# Shaping an antibody against ubiquitin-related modifier 1

The target is ubiquitin-related modifier 1, a small ubiquitin-like protein from the yeast Kluyveromyces lactis. The site spans several strands and their neighbouring loops, mixing hydrophobic and charged side chains.

Target sequence: MVRVIIEFLGGLDVIVKKQRQYKVDVQLDGKDEINVGDLIQWIVDNLIEHEGDVNVFLENDSIRPGILTLINDTDWELEGEKEYVLEDGDVVSFTSTLHGG

Starting antibody Fv: VH: EVQLVQSGAEVKKPGSSVKVSCKASGGTDDYYELSWVRQAPGQGLEWMGVIDSNDGSTDYAQKFQGRVTITADESTSTAYMELSSLRSEDTAVYYCARSDGDISILVFAYWGQGTLVTVSS VL: NFMLTQPHSVSESPGKTVTISCTRSSGSIKRFFVQWYQQRPGSAPTTVIYRNSNRPSGVPDRFSGSIDSSSNSASLTISGLKTEDEADYYCQSWDSSFTYGVFGGGTKLTVL

Folding the sequences together gives this model.
Amino acid sequence: MVRVIIEFLGGLDVIVKKQRQYKVDVQLDGKDEINVGDLIQWIVDNLIEHEGDVNVFLENDSIRPGILTLINDTDWELEGEKEYVLEDGDVVSFTSTLHGG
Amino acid sequence: EVQLVQSGAEVKKPGSSVKVSCKASGGTDDYYELSWVRQAPGQGLEWMGVIDSNDGSTDYAQKFQGRVTITADESTSTAYMELSSLRSEDTAVYYCARSDGDISILVFAYWGQGTLVTVSS
Amino acid sequence: NFMLTQPHSVSESPGKTVTISCTRSSGSIKRFFVQWYQQRPGSAPTTVIYRNSNRPSGVPDRFSGSIDSSSNSASLTISGLKTEDEADYYCQSWDSSFTYGVFGGGTKLTVL
Repeated sequence: MVRVIIEFLGGLDVIVKKQRQYKVDVQLDGKDEINVGDLIQWIVDNLIEHEGDVNVFLENDSIRPGILTLINDTDWELEGEKEYVLEDGDVVSFTSTLHGG
Repeated sequence: EVQLVQSGAEVKKPGSSVKVSCKASGGTDDYYELSWVRQAPGQGLEWMGVIDSNDGSTDYAQKFQGRVTITADESTSTAYMELSSLRSEDTAVYYCARSDGDISILVFAYWGQGTLVTVSS
Repeated sequence: NFMLTQPHSVSESPGKTVTISCTRSSGSIKRFFVQWYQQRPGSAPTTVIYRNSNRPSGVPDRFSGSIDSSSNSASLTISGLKTEDEADYYCQSWDSSFTYGVFGGGTKLTVL
């Protein structure tokens, strides 16, 4: 289990009940460590209610290219992307950068 | 735009309790956190505790654990901080402060005007 | 638990630049956002910097914030000092529990 804040910015909050920030305890059966890839799947399973909205968030099993992903305001590319192991107190931000919303 | 308006100044005797209110107006965030922060005369800011907007979960600074109770009434958009077993060192200005959904729940974006509580015999 | 250490006071002349430091005793400064609050005498605090370096709407761009991982510290820099900047300044941060707000001891800025 890891306690984190998840932020949905740039209009992404519409796919997660119009709530921009979530403070959550993330737990997955059989996992002692939770990485960002696990968090992305947890978001799909727990926060995105409508099946049709998943493709706003994912493309080919990963975050859509138009979504900026930050870990503690650092681009996740610098932290190991999906393989970054989350720690208590982390802030993970997903921002849609697409125009014409 | 959230505005926080607090209840008026209070004078209390040692050993009694005080309950300060903080009424919010404006704002449409569906999740926020509201903290209480106090400032003794000539001193710095001291965080006391927080209440969240989802289920009213609270957490308190260890120094105040057992003496402070933070509550909220959603029907009136009002939060409360109650401090019991008052002593002279509890004389301070008490502020409510809350997050903004466009910034972060970890940020005190809006502050009430402060409520002076004086504890004297 | 952790502490944030600030100088007790700083002073500088109008038009000059001042920097106020904020050193974190444990945990990495880069993981936990630093906020800065300004408090004028007799007034409630107001936010001048959030998330290390961002300014709220209405805060002049002469206010800037930064962090330095090597010294585990944050800094508030005020350029083009004005007499109205005379105030107490507090840094604030969180730890892994999310339930504690920790303030620095405060810095009195005098503009002479």

All structures and effects on binding described here are computed, with none measured. Numbering runs sequentially along each chain. Antibody residues are marked heavy or light, and all others belong to the target. Each variant is built on and compared with the template, the best design so far.

## The heavy loops and the light-chain flank

Heavy Ser104, in CDR-H3, only grazes target Glu7 and Gln21. What does the larger, hydrophobic side chain of heavy p.Ser104Leu do?

The swap is predicted to be harmless but no help, so the template stays. The leucine rests on Ile5, and the heavy Gly101 backbone gains a hydrogen bond to Arg20. Added contact apparently need not bring a net gain.

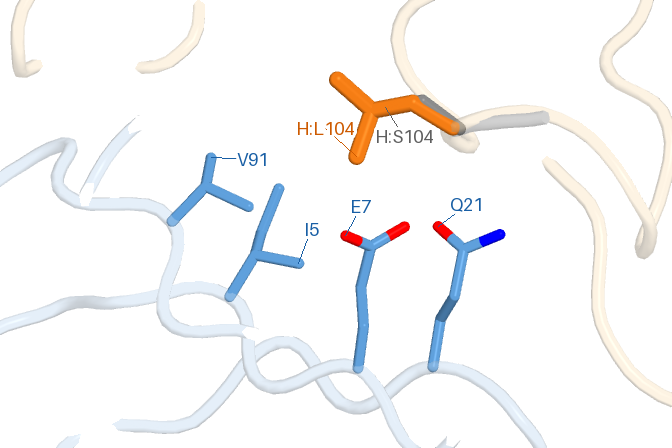
Heavy p.Ser104Leu, with the old side chain gray, the new one orange, and target Ile5, Glu7, Gln21 and Val91 blue. Throughout, dashed lines are the polar contacts of just the one model drawn; only those that persist from model to model count as bonds in the text.

Heavy Tyr31 lies against Gln19, heavy Glu33 pairs with Lys23, and the heavy Gly101 backbone hydrogen-bonds to Gln21. What follows from heavy p.Tyr31Asn, p.Glu33Asp and p.Gly101Leu together?

The modelled interaction gets stronger, and this variant becomes the template. The asparagine keeps the Gln19 contact and bonds to the Gln21 backbone, while the leucine covers Arg20 and Gln21. The aspartate holds Lys23, now joined by heavy Asp52, though heavy Ile105 leaves Ile5. A shorter acid may let the lysine be shared, but no swap can be credited alone.

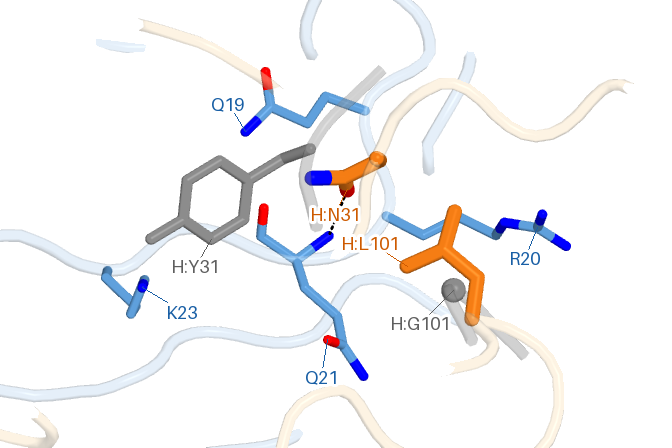
Heavy p.Tyr31Asn and p.Gly101Leu with target Gln19, Arg20, Gln21 and Lys23.

Heavy Asp29 has no lasting target contact, and light Asn54, in CDR-L2, just reaches Asp73. How do heavy p.Asp29Phe and light p.Asn54Lys fare?

Predicted binding hardly moves, and neither is kept. The phenylalanine finds no partner, while the lysine forms a salt bridge with Asp73. Losses elsewhere may offset this: heavy Asn31 leaves Gln19, and heavy Asp52 releases Lys23.

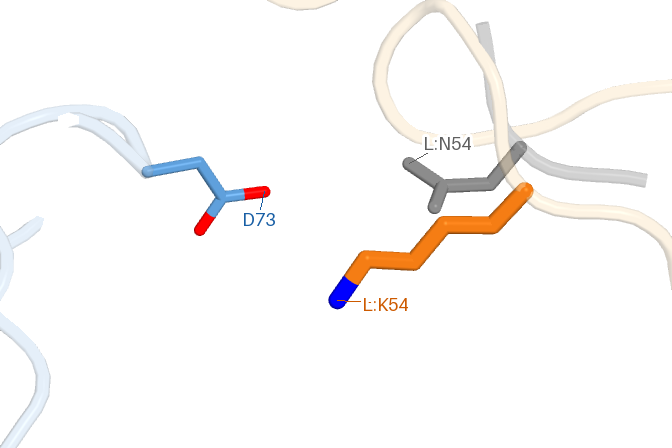
Light p.Asn54Lys beside target Asp73.

Heavy Leu101 covers Arg20 and Gln21, while light Phe32, in CDR-L1, brushes Asp88 and Gly89. What happens with heavy p.Leu101Pro and light p.Phe32Gln?

The pair is predicted to be slightly helpful and enters the template. Both new residues only skim those same neighbours. Light Phe98 gains Val91, while heavy Asn31 slips off Gln19 and light Arg31 loses its bond to the Asp88 backbone. Proline might stiffen CDR-H3, but the contacts give no clear explanation.

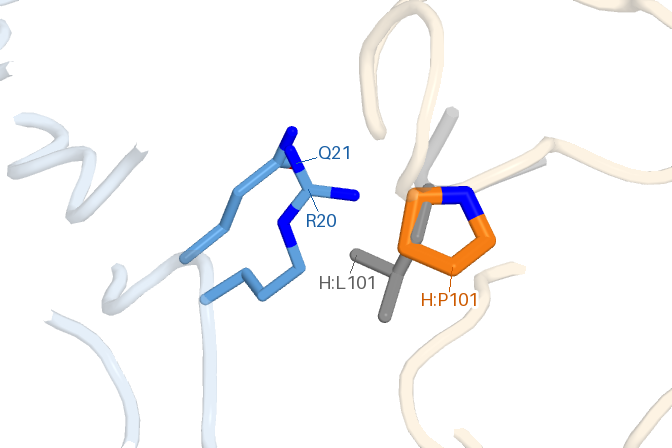
Heavy p.Leu101Pro beside target Arg20 and Gln21.

In CDR-H1, heavy Asn31 now sits loosely by Gln19, Arg20 and Gln21, and heavy Asp33 pairs with Lys23. What if heavy p.Asn31Tyr and p.Asp33Glu restore the starting residues?

The modelled interaction stays level, and the template stands. The tyrosine lies against Gln19 and Gln21, the glutamate keeps the salt bridge, and heavy Asp30 engages Gln19 and Arg20. Either acid seems able to serve Lys23.

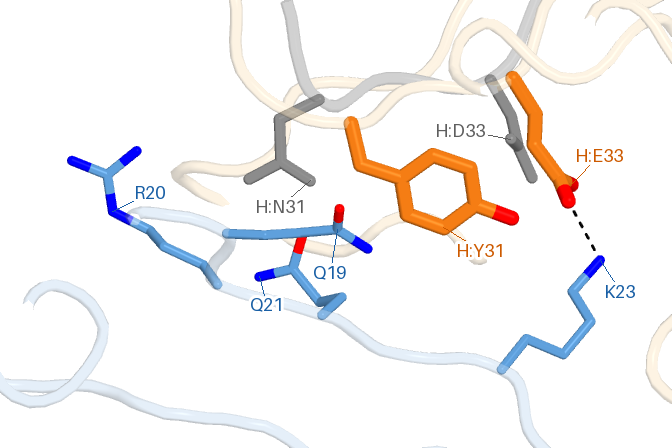
Heavy p.Asn31Tyr and p.Asp33Glu with target Gln19, Arg20, Gln21 and Lys23.

## The light loops around target Arg3 and Gly89

Light Arg31 forms salt bridges with Glu87 and Asp90, light Asn54 grazes Asp73, and light Phe98 nestles among Arg3, Val4, Ile5, Gly89 and Val91. What comes of light p.Arg31Ser, p.Asn54His and p.Phe98Tyr?

Together they are predicted to be neutral, and none is retained. The serine gives up the salt bridges, and the histidine scarcely meets Asp73. The tyrosine keeps Ile5 and Gly89, hydrogen-bonding to the latter's backbone. That bond and new heavy-chain contacts with Gln19 and Arg20 may compensate for the lost charge pairing.

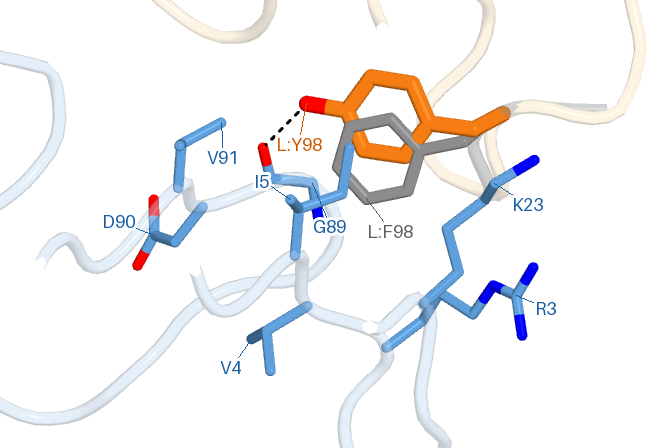
Light p.Phe98Tyr among target Arg3, Val4, Ile5, Gly89 and Val91.

In CDR-L3, light Thr99 brushes Arg3, and light Gly101 has no regular partner on the target. How does the design respond to light p.Thr99Asn and p.Gly101Ile?

The modelled interaction gets weaker, so both are dropped. The asparagine only skims Arg3 and Lys23, and the isoleucine makes no lasting contact. Despite gains elsewhere, heavy Leu106 loses Ile5 and light Phe98 loses Val91, suggesting that an altered loop disturbs the hydrophobic packing.

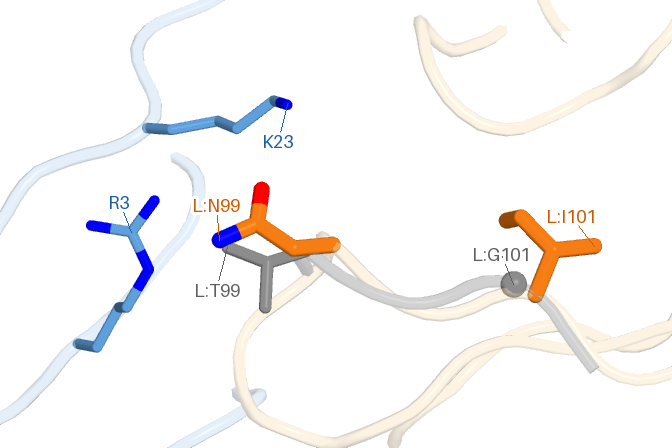
Light p.Thr99Asn and p.Gly101Ile with target Arg3 and Lys23.

Light Gln32 makes glancing contact with Asp88 and Gly89. What does light p.Gln32His do on its own?

A slightly stronger modelled interaction makes this the template. The histidine has no persistent target contact, although heavy Asn31 settles back onto Gln19. The benefit is presumably indirect, since the local contacts do not explain it.

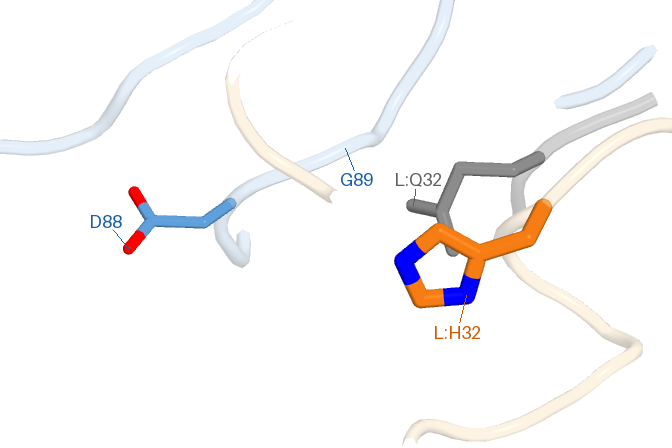
Light p.Gln32His near target Asp88 and Gly89.

## The loops around target Gln19 to Lys23, and the acidic flank

Neither heavy Ile103 nor heavy Ala109, both in CDR-H3, consistently touches the target. Do heavy p.Ile103Val and p.Ala109Asp matter?

They are predicted to be harmless, without earning a place in the template. Neither new residue engages the target. Heavy Asp30 pairs with Arg20, heavy Asn31 trades Gln19 packing for hydrogen bonds to Gln21, and heavy Pro101 loses its bond to Gln21, shifts that may cancel.

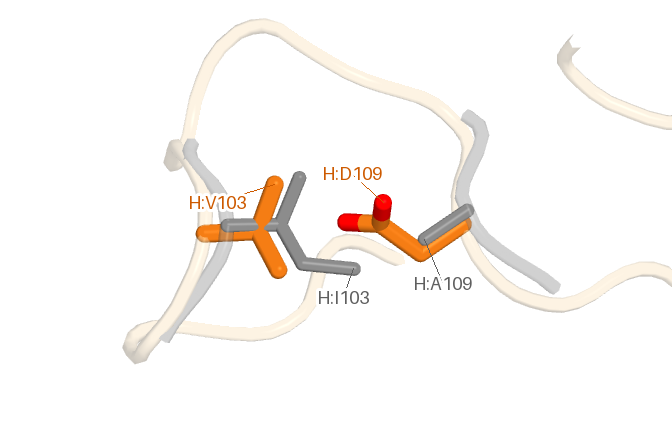
Heavy p.Ile103Val and p.Ala109Asp, with no target residue close enough to draw.

Heavy Asn31 rests on Gln19, light Arg31 lies along Asp90 and pairs with Glu87, and the light Ser97 backbone bonds to Arg3. What results from heavy p.Asn31Leu with light p.Arg31His and p.Ser97Asp?

Computed binding is much the same, leaving the template in place. The leucine spreads across Gln19, Arg20 and Gln21, and the histidine exchanges the Glu87 salt bridge for a hydrogen bond to Asp90. The aspartate keeps the Arg3 bond, probably because it uses the backbone. Contacts elsewhere are both gained and lost.

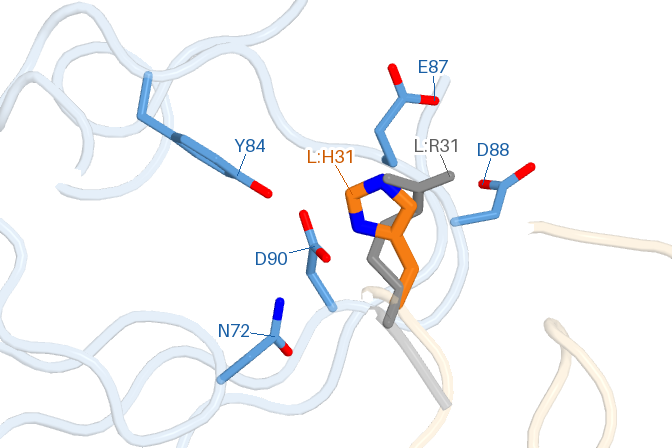
Light p.Arg31His with target Asn72, Tyr84, Glu87, Asp88 and Asp90.

Heavy Asn31 still touches Gln19, and heavy Asp33 still holds Lys23. How do heavy p.Asn31Tyr and p.Asp33Glu behave now that the template carries light His32?

Again the modelled interaction holds steady, and the pair is set aside. The tyrosine meets Gln19 and Gln21, and the glutamate pairs with Lys23. Heavy Asp52 loses that lysine, perhaps offsetting gains such as a salt bridge between heavy Asp30 and Arg20.

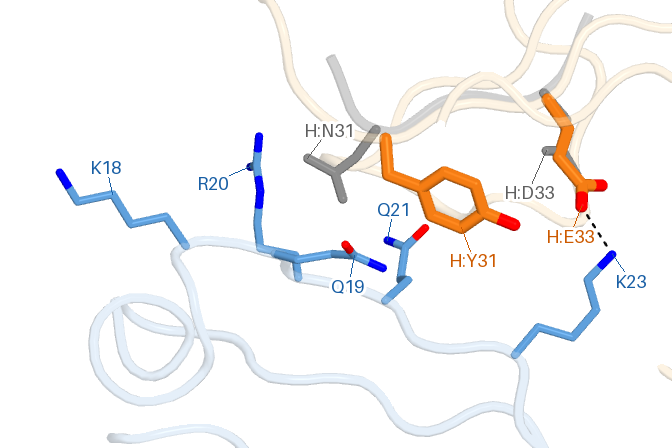
Heavy p.Asn31Tyr and p.Asp33Glu with target Lys18, Gln19, Arg20, Gln21 and Lys23.

Heavy Asp52 reaches from CDR-H2 to form a salt bridge with Lys23. What does lengthening it through heavy p.Asp52Glu change?

Predicted binding changes little, and aspartate stays. The glutamate makes the same bridge, so charge seems to matter more than length opposite this flexible lysine.

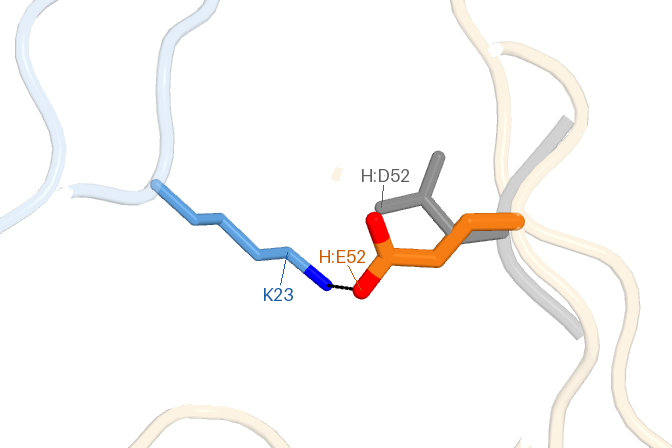
Heavy p.Asp52Glu beside target Lys23.

With heavy Asn31 against Gln19 and light Asn54 at the fringe of Asp73, what do heavy p.Asn31Tyr and light p.Asn54Lys do together?

The combination is predicted to be helpful and becomes the template. The tyrosine lies on Gln19, the lysine pairs with Asp73, and light Phe98 adds contact with Lys23. A broad ring and a complementary charge plausibly suit these spots. Yet each appeared earlier in neutral variants, so the benefit seems to depend on the accompanying residues.

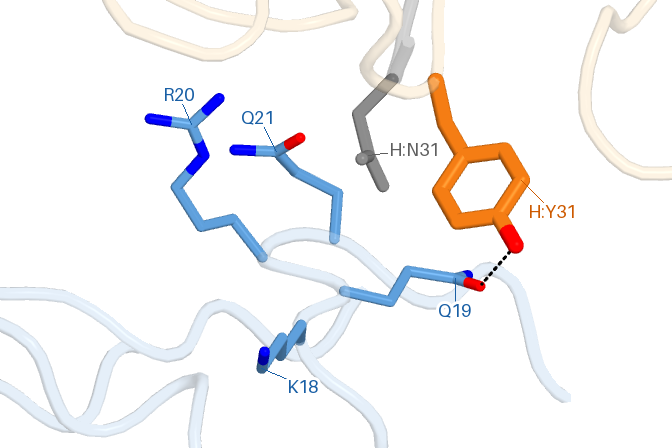
Heavy p.Asn31Tyr with target Lys18, Gln19, Arg20 and Gln21.

## The patch at target Asn72 and Asp73, and the other loops

Heavy Asp33 pairs with Lys23, light Phe33 covers Asn72, Asp73 and Val91, and light Asn52 has no stable contact. What is the effect of heavy p.Asp33Glu with light p.Phe33Pro and p.Asn52Thr?

The modelled interaction gets far weaker, and the variant is discarded. The glutamate retains Lys23, but neither proline nor threonine engages the target. Loss of the aromatic ring is the likeliest cause, as proline cannot span the same surface and may reshape CDR-L1.

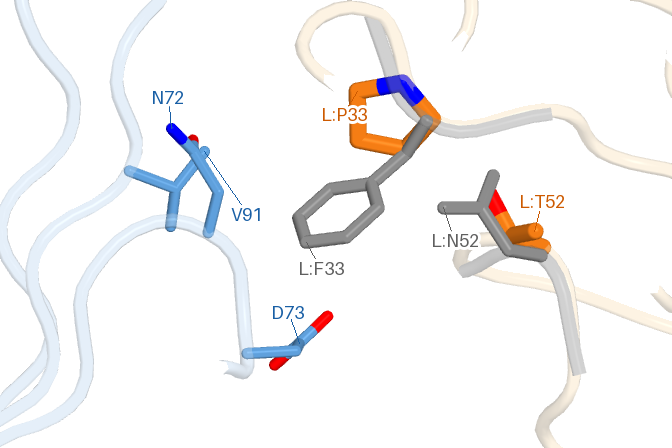
Light p.Phe33Pro and p.Asn52Thr with target Asn72, Asp73 and Val91.

The heavy Pro101 backbone bonds to Gln21, while light Ser96 touches Asp88 and bonds backbone to backbone with Gly89. What about heavy p.Pro101His and light p.Ser96His?

No real change in binding is predicted, so the template remains. Those contacts all survive, and heavy His101 adds packing and a backbone bond to Arg20. Both positions may tolerate the swaps because their hydrogen bonds come from the main chain.

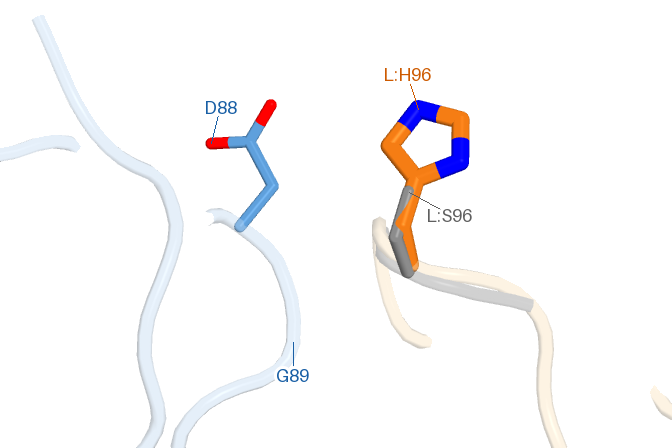
Light p.Ser96His beside target Asp88 and Gly89.

Heavy Asn54, in CDR-H2, grazes Gln19, and light Thr99 now has no steady partner. Where do heavy p.Asn54Ser and light p.Thr99Asn lead?

This pair is predicted to be harmful and is not kept. The serine loses touch with the target, and the asparagine only brushes Arg3 and Lys23. These small changes explain little. Both variants carrying light Asn99 are weaker in the model, hinting that threonine supports the shape of CDR-L3.

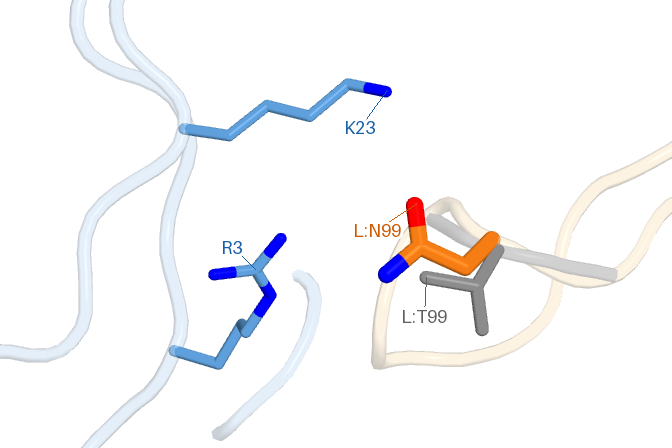
Light p.Thr99Asn near target Arg3 and Lys23.

Light Phe33 sits over Asn72, Asp73 and Val91, and light Lys54 pairs with Asp73. How do light p.Phe33Pro and p.Lys54Tyr turn out?

Predicted binding falls sharply, and the template is unchanged. The proline hardly reaches Val91, the tyrosine touches Asp73 without a salt bridge, and light Phe98 loses Arg3. Both large setbacks share light Pro33, which implicates it, although it is never tested alone.

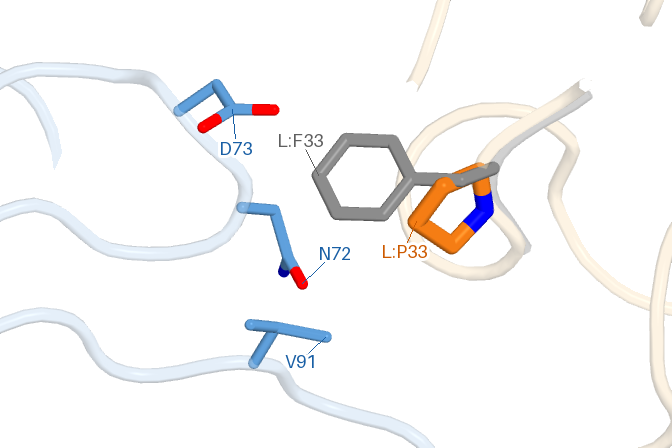
Light p.Phe33Pro with target Asn72, Asp73 and Val91.

## The whole interface

The best design differs from the start by heavy p.Glu33Asp and p.Gly101Pro and light p.Phe32His and p.Asn54Lys, with heavy Tyr31 restored. Its modelled interaction is far stronger than the starting one, and its interface is predicted with confidence.

Final sequence: VH: EVQLVQSGAEVKKPGSSVKVSCKASGGTDDYYDLSWVRQAPGQGLEWMGVIDSNDGSTDYAQKFQGRVTITADESTSTAYMELSSLRSEDTAVYYCARSDPDISILVFAYWGQGTLVTVSS VL: NFMLTQPHSVSESPGKTVTISCTRSSGSIKRHFVQWYQQRPGSAPTTVIYRNSKRPSGVPDRFSGSIDSSSNSASLTISGLKTEDEADYYCQSWDSSFTYGVFGGGTKLTVL

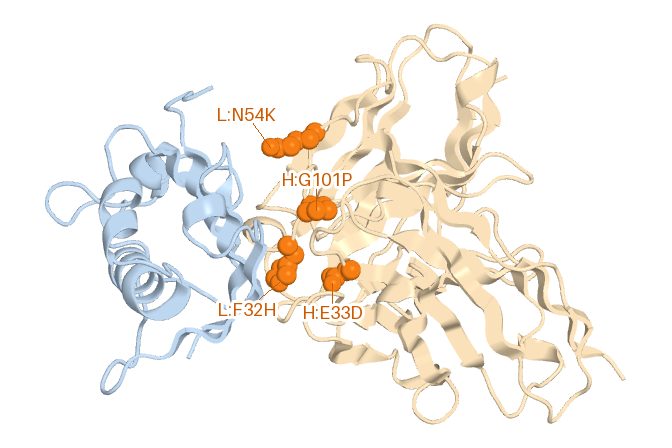
The final complex, with the target pale blue, the binder pale orange and side chains that differ from the start as orange spheres.

The predictions favor a hydrophobic centre: an aromatic ring at light 33 over Asn72, Asp73 and Val91, another at light 98 by Ile5 and Gly89, and heavy Leu106 on Ile5. Alongside, heavy Tyr31 and heavy Ile105 cover Gln19 and Gln21.

Around this centre they favor matched charges. Acids at heavy 30 and 102 face Arg20, and acids at heavy 33 and 52 face Lys23. Light Arg51 meets Glu7 and Asp73, light Lys54 also meets Asp73, and light Arg31, which appears replaceable, pairs with Glu87. Heavy 101 and light 96 and 97 bond through their backbones and accept different side chains.

The predictions argue against proline at light 33 and asparagine at light 99, and against assuming that an extra contact alone will strengthen binding.